Researcher: The target is a DUF7674 domain-containing protein from Spirosoma: MRTTIDQTNLRQLLAEQIPEAAATFKALPGGTSVFVTLHKLCEVTSVLAHQNRFRAVKHCLLAAEDLLLHAEPRISNAVCSVYVFQLSRLLDKRDARAEVIHYLLPKALRAEYRRQITSCLP

The starting binder is a nanobody: QVQLVETGGGSVQAGDSLTLSCAASERISRLLWVGWYRQVPGKEREPVAALVIKRGTKNYADSVEGRFTISRDNAKNTMYLRMSSLKPEDTAVYYCAALLAGSPDDVFEYWGQGTQVTVSS

Backbone model:
Amino acid sequence: MRTTIDQTNLRQLLAEQIPEAAATFKALPGGTSVFVTLHKLCEVTSVLAHQNRFRAVKHCLLAAEDLLLHAEPRISNAVCSVYVFQLSRLLDKRDARAEVIHYLLPKALRAEYRRQITSCLP
Amino acid sequence: QVQLVETGGGSVQAGDSLTLSCAASERISRLLWVGWYRQVPGKEREPVAALVIKRGTKNYADSVEGRFTISRDNAKNTMYLRMSSLKPEDTAVYYCAALLAGSPDDVFEYWGQGTQVTVSS
Repeated sequence: MRTTIDQTNLRQLLAEQIPEAAATFKALPGGTSVFVTLHKLCEVTSVLAHQNRFRAVKHCLLAAEDLLLHAEPRISNAVCSVYVFQLSRLLDKRDARAEVIHYLLPKALRAEYRRQITSCLP
Repeated sequence: QVQLVETGGGSVQAGDSLTLSCAASERISRLLWVGWYRQVPGKEREPVAALVIKRGTKNYADSVEGRFTISRDNAKNTMYLRMSSLKPEDTAVYYCAALLAGSPDDVFEYWGQGTQVTVSS
């Protein structure tokens, strides 16, 4: 049985899963909230995407997928409301970067993105 | 394993043109993304140009827009960076890189060893 991901292990898990940004997540104070942590993940993802470092972007997307599927509800809800919501700024563009990121999206994140864009239809 | 070999670097004067080549050991059609990056000593590598293989979509850094063109020749298994109107600020080691999508959950990133471009005023 897999260990439930909660606030106490969130920073360490992100640092382990995203070697390219491990120092960033290790530098977060131990009391950093889930909300702030997921904002940081989105910032890291955006910076790496603008640098065309797509293997690193894939690591971020896989980490977010893991949180969505296996983390406690507060964290998995924040993946939807913070991470996917803000990532849509990159995904909604019609450029080469958006095209690659769409290809890299894991299944649950892809489904959540599609749910969000269809929820805005009249 | 994909090997990438850059050629075509050298010393030129401001205003000149230069074309870099990147030969790939894997069929270009199997790559998701190919790109050019450059690095000035003491700074991080920065993106210059990129090409999404399937759709042919290209993008460029603001600093090279209108001056550089990325292209490919599938028959020669080679990617190109055509650089025109070169400036001293373009002096850097240029690297090509490629992303191979082996499976939905596994991507591999490969880099060439780099080729020096030096632009004198």

Where do they meet?

Modeller: At a mostly helical site spanning parts of target H50–L62 and R94–L104, with each chain numbered sequentially. All three binder CDR loops contribute, alongside framework Y37 and P47. Every structure and binding effect here is computed rather than measured.

Researcher: Would the binder swaps W33L/R55H/T57Y hurt how it sticks?

Modeller: Yes, they're predicted to hurt badly. Originally, CDR1's W33 rests against target N52, F54 and V100. In CDR2, R55 forms a salt bridge with target E99, while T57 hydrogen-bonds to it and touches target A96. The candidate has no reliable pose, and no single swap can be blamed.

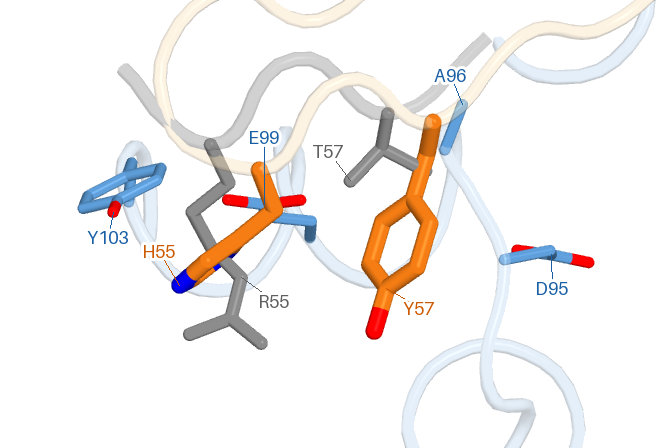
T57Y and R55H near target D95, A96, E99 and Y103, with old side chains gray, new ones orange and target residues blue. Each close-up shows one of several predicted models, with close polar atoms joined by dashes; some don't hold up in repeat predictions, and the text doesn't count them.

Researcher: How would R55Y/A101G/P104D change engagement?

Modeller: It's expected to weaken sharply, with no convincing placement. Tyrosine cannot keep the salt bridge to target E99. In CDR3, glycine removes the methyl beside target Y103, and aspartate replaces a proline whose backbone hydrogen-bonds to target K58. Both could loosen that loop.

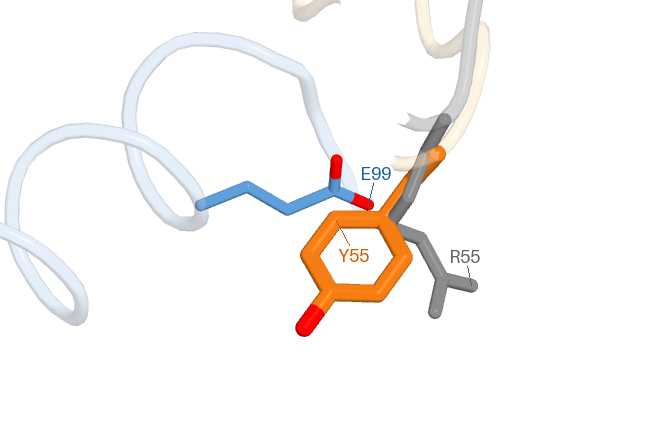
R55Y beside target E99.

Researcher: Should L32F/E109R go into affinity maturation?

Modeller: No; predicted binding collapses, leaving the pose uncertain. Binder L32 normally leans on target Y103, and binder E109 on target R55. Phenylalanine might crowd the first contact, or arginine repel the second.

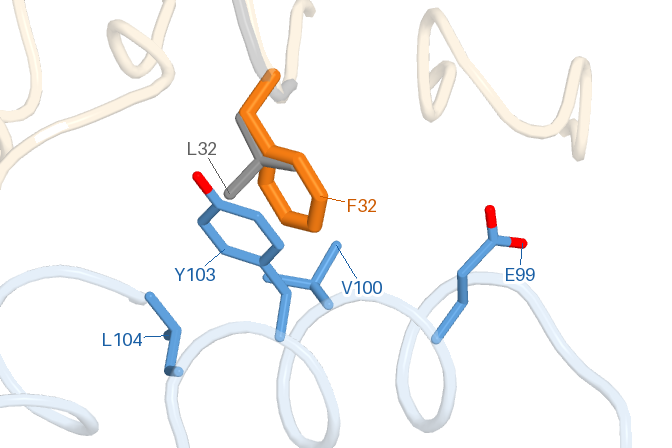
L32F overlaid on the earlier pose, with target E99, V100, Y103 and L104.

Researcher: Evaluate L99R's effect on affinity.

Modeller: Predicted affinity falls steeply. CDR3's L99 only grazes target F54, yet arginine leaves no dependable pose. A long, charged side chain probably fits poorly beside a hydrophobic patch bordered by target R55 and K58.

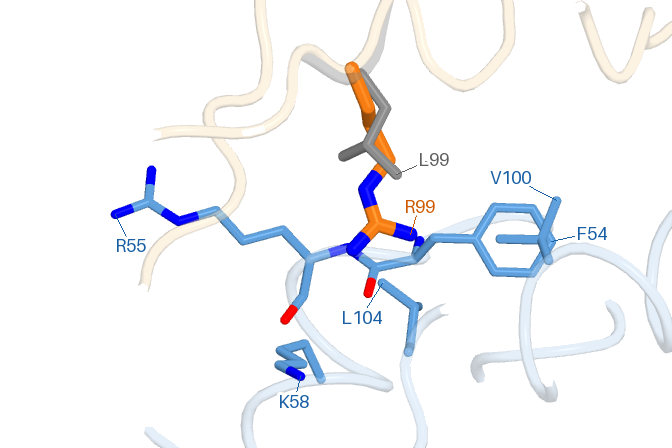
L99R overlaid on the earlier pose, with target F54, R55, K58, V100 and L104.

Researcher: Would N59I/A101M hurt binding?

Modeller: No, no real effect is predicted. Binder I59 retains asparagine's contact with target A96 and adds R97, but M101 merely brushes target Y103 and L104, where alanine sat against Y103. Binder V52 and D105 reach target V100 and L62, respectively. Gains and losses may cancel; neither swap is kept.

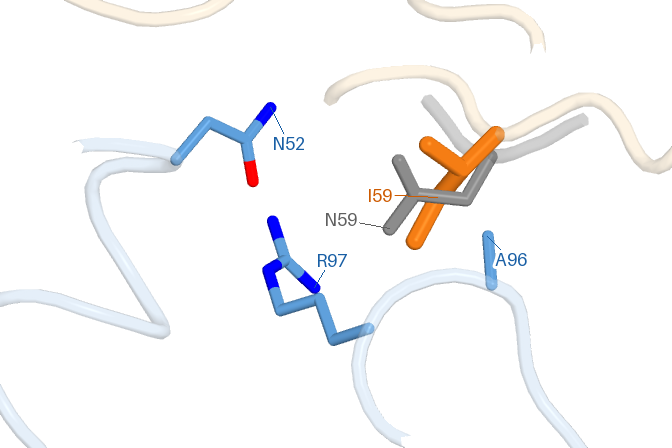
N59I with target N52, A96 and R97.

Researcher: How would W33M/T57S/L99Y alter engagement?

Modeller: Modelled engagement is far weaker, with no trustworthy pose. Methionine removes the broad ring against target F54, serine trims a methyl near target A96, and tyrosine adds bulk near F54. Any of these could spoil the fit.

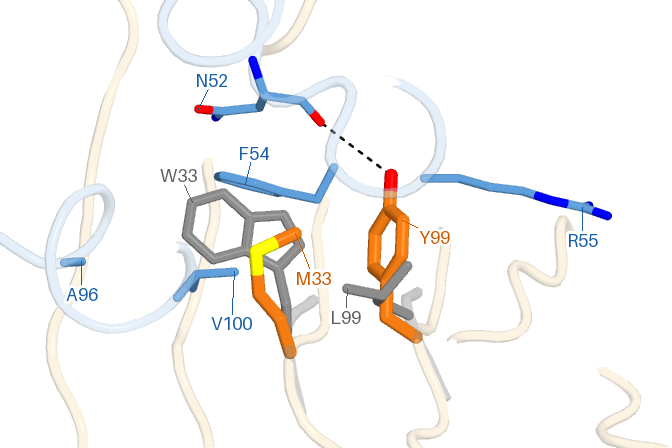
W33M and L99Y with target N52, F54, R55, A96 and V100.

Researcher: Does R55S/V107L belong in affinity maturation?

Modeller: Yes; it's predicted to boost binding and becomes the working design. Serine replaces the salt bridge to target E99 with a hydrogen bond. Leucine touches target K58 and L104 as valine does, perhaps filling the space better. Binder T57 takes over from V52 in packing against target E99, and binder P104 reaches target Y103. Either swap could be responsible.

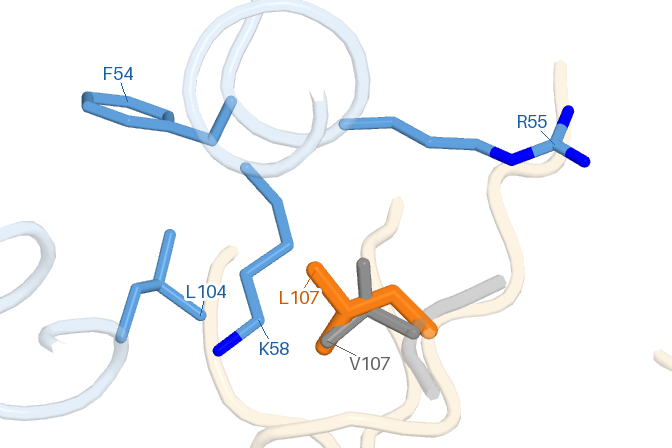
V107L with target F54, R55, K58 and L104.

Researcher: Assess the effect of S55R/L107P on affinity.

Modeller: Computed affinity drops heavily, and the pose becomes unreliable. The starting binder accommodates arginine at 55, so suspicion falls on proline, which shortens the reach toward target K58 and L104 and constrains CDR3's backbone.

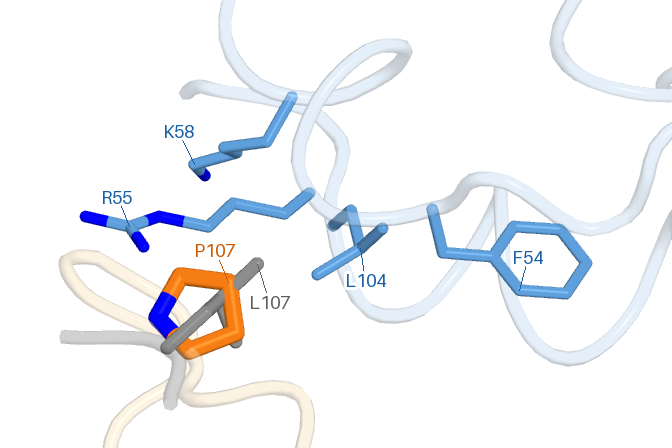
L107P with target F54, R55, K58 and L104.

Researcher: Would F108T hurt the binder's grip?

Modeller: No, it's actually predicted to help, and joins the working design. Neither residue at this CDR3 position steadily touches the target. Neighbouring L107 gains contact with target R55, while binder P47 loses target N52. The loop may settle differently, though direct contacts don't explain the gain.

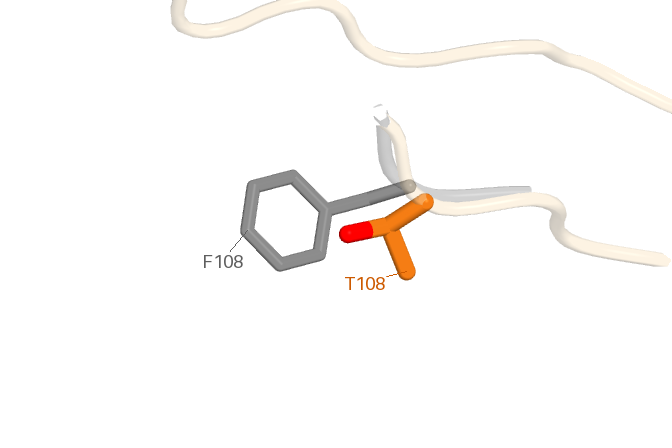
F108T, with no target residue close enough to draw.

Researcher: How would I53V/K58T/E109D change engagement?

Modeller: Predicted engagement is about unchanged, so the working design stays. In CDR2, position 53 remains out of contact, while T58 just brushes target A96, which lysine doesn't steadily reach. Binder D109 rests against target R55, where glutamate only skims target R53 and R55.

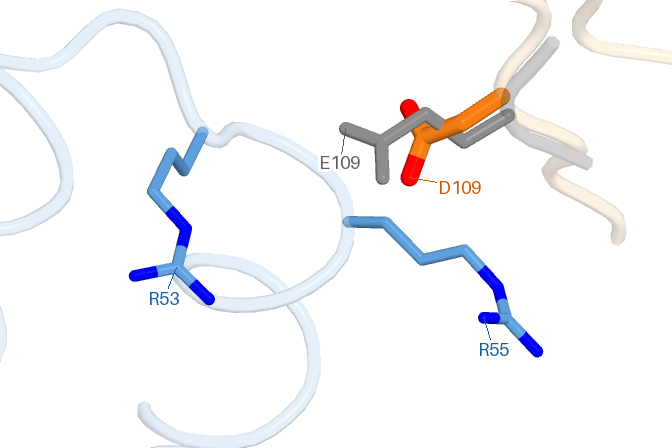
E109D with target R53 and R55.

Researcher: Should W33L/K58T/E109D go forward?

Modeller: Yes; modelled binding improves, making this the working design. Binder L33 keeps tryptophan's contact with target F54 but releases N52. Binder T58 gains a backbone-to-backbone hydrogen bond with target A96, and D109 again meets target R55. Target N52 now touches binder P47 and hydrogen-bonds to binder N59. Binder V52 replaces T57 in packing against target E99, and binder Y37 loses a hydrogen bond to target Q51's backbone.

The previous candidate shares K58T/E109D, suggesting that the smaller leucine lets the interface resettle, at least alongside those swaps.

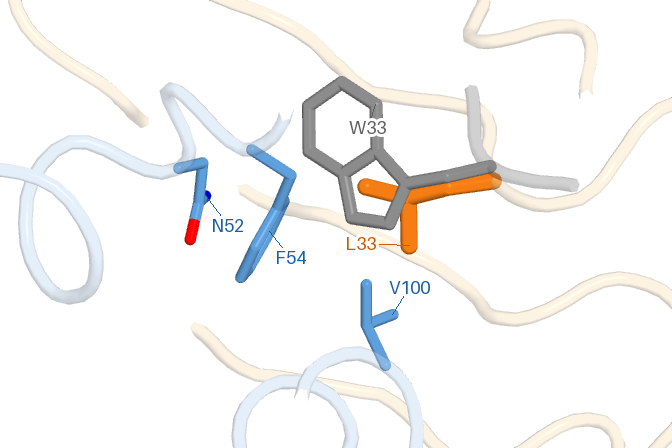
W33L with target N52, F54 and V100.

Researcher: Evaluate L32V/T58F/A101R for affinity.

Modeller: Expected affinity decreases greatly, with no credible pose. Binder L32 and A101 both touch target Y103, so shortening one and enlarging the other may disrupt that fit. Phenylalanine could also disturb the backbone pairing with target A96.

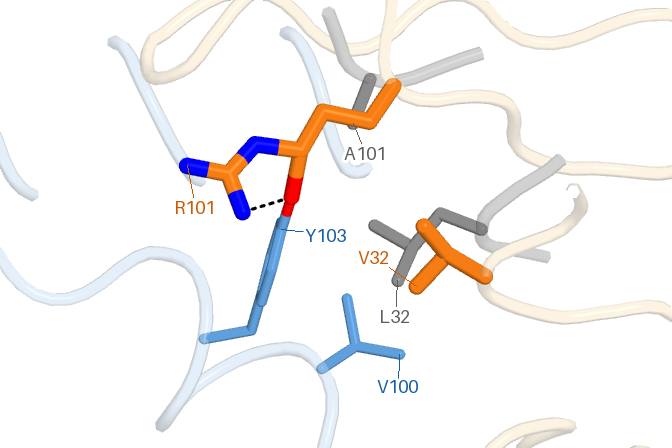
A101R and L32V with target V100 and Y103.

Researcher: Would I53V/G102P/D106N hurt binding?

Modeller: No, predictions show little difference, and the swaps aren't kept. None of the original residues has a steady contact. Binder P102 now grazes target Y103, and binder A101's backbone hydrogen-bonds to that tyrosine, without evident benefit.

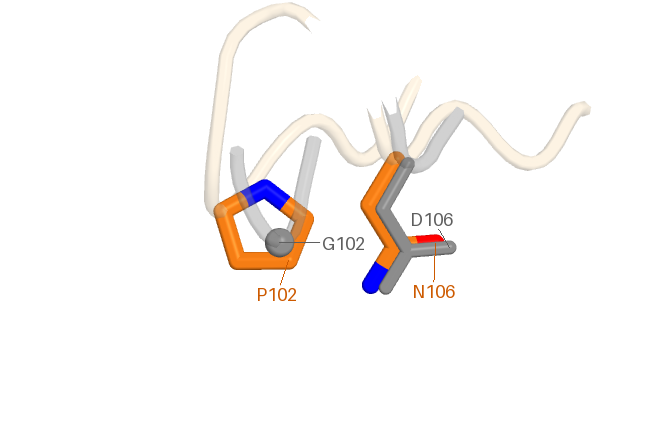
G102P and D106N, with no target residue near enough to draw.

Researcher: What would P104V do to engagement?

Modeller: It's predicted to weaken it severely. Valine preserves the backbone hydrogen bond to target K58 but loses proline's packing against target Y103. Binder N59's bond to target N52 and binder D109's contact with target R55 also disappear. Proline's ring probably both supplies a contact and shapes CDR3.

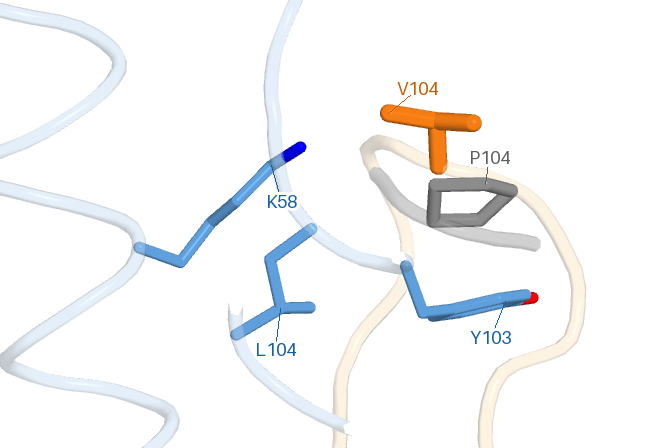
P104V with target K58, Y103 and L104.

Researcher: Should L32R/L33R/D105G enter affinity maturation?

Modeller: No; computed binding is far worse. The leucines' contacts with target Y103 and F54 vanish, as does binder D105's salt bridge to target K58. In a different pose, both arginines hydrogen-bond to target S88 and pair with target D92, and R33 touches target I117 and L121. These contacts apparently cannot replace the original ones.

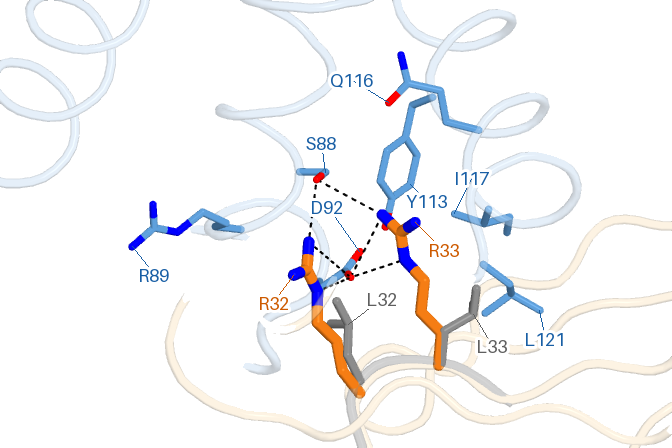
L33R and L32R, with the old binder overlaid on the new pose, near target S88, R89, D92, Y113, Q116, I117 and L121.

Researcher: Which design comes out best?

Modeller: The one carrying W33L/R55S/K58T/V107L/F108T/E109D, predicted to bind far better than the start, with a confidently modelled interface: QVQLVETGGGSVQAGDSLTLSCAASERISRLLLVGWYRQVPGKEREPVAALVIKSGTTNYADSVEGRFTISRDNAKNTMYLRMSSLKPEDTAVYYCAALLAGSPDDLTDYWGQGTQVTVSS

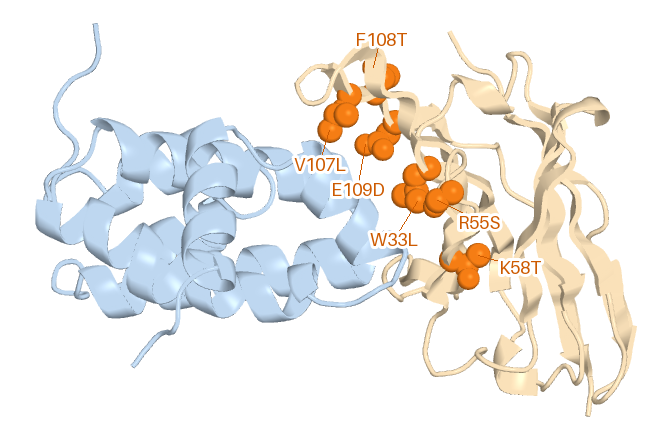
The final complex, target pale blue and binder pale orange, with side chains that differ from the start as orange spheres.

Researcher: What does this target want from a binder?

Modeller: The predictions favor modest hydrophobic side chains: binder L32, A101 and P104 around target Y103, binder L33 against target F54, and binder L107 against target R55, K58 and L104.

They also favor small polar CDR2 residues, with S55 and T57 hydrogen-bonding to target E99 and T58's backbone pairing with target A96. Binder Y37, P47 and N59 surround target N52, while acidic binder D105 and D109 face target K58 and R55. Many of these preferences are inferred from contacts or grouped swaps.

The clearest things to avoid are arginine at binder 99 and valine in place of binder P104. Grouped swaps also caution against proline at 107 and arginines at 32, 33, 101 or 109, where they may disrupt packing or meet the target's own positive charge.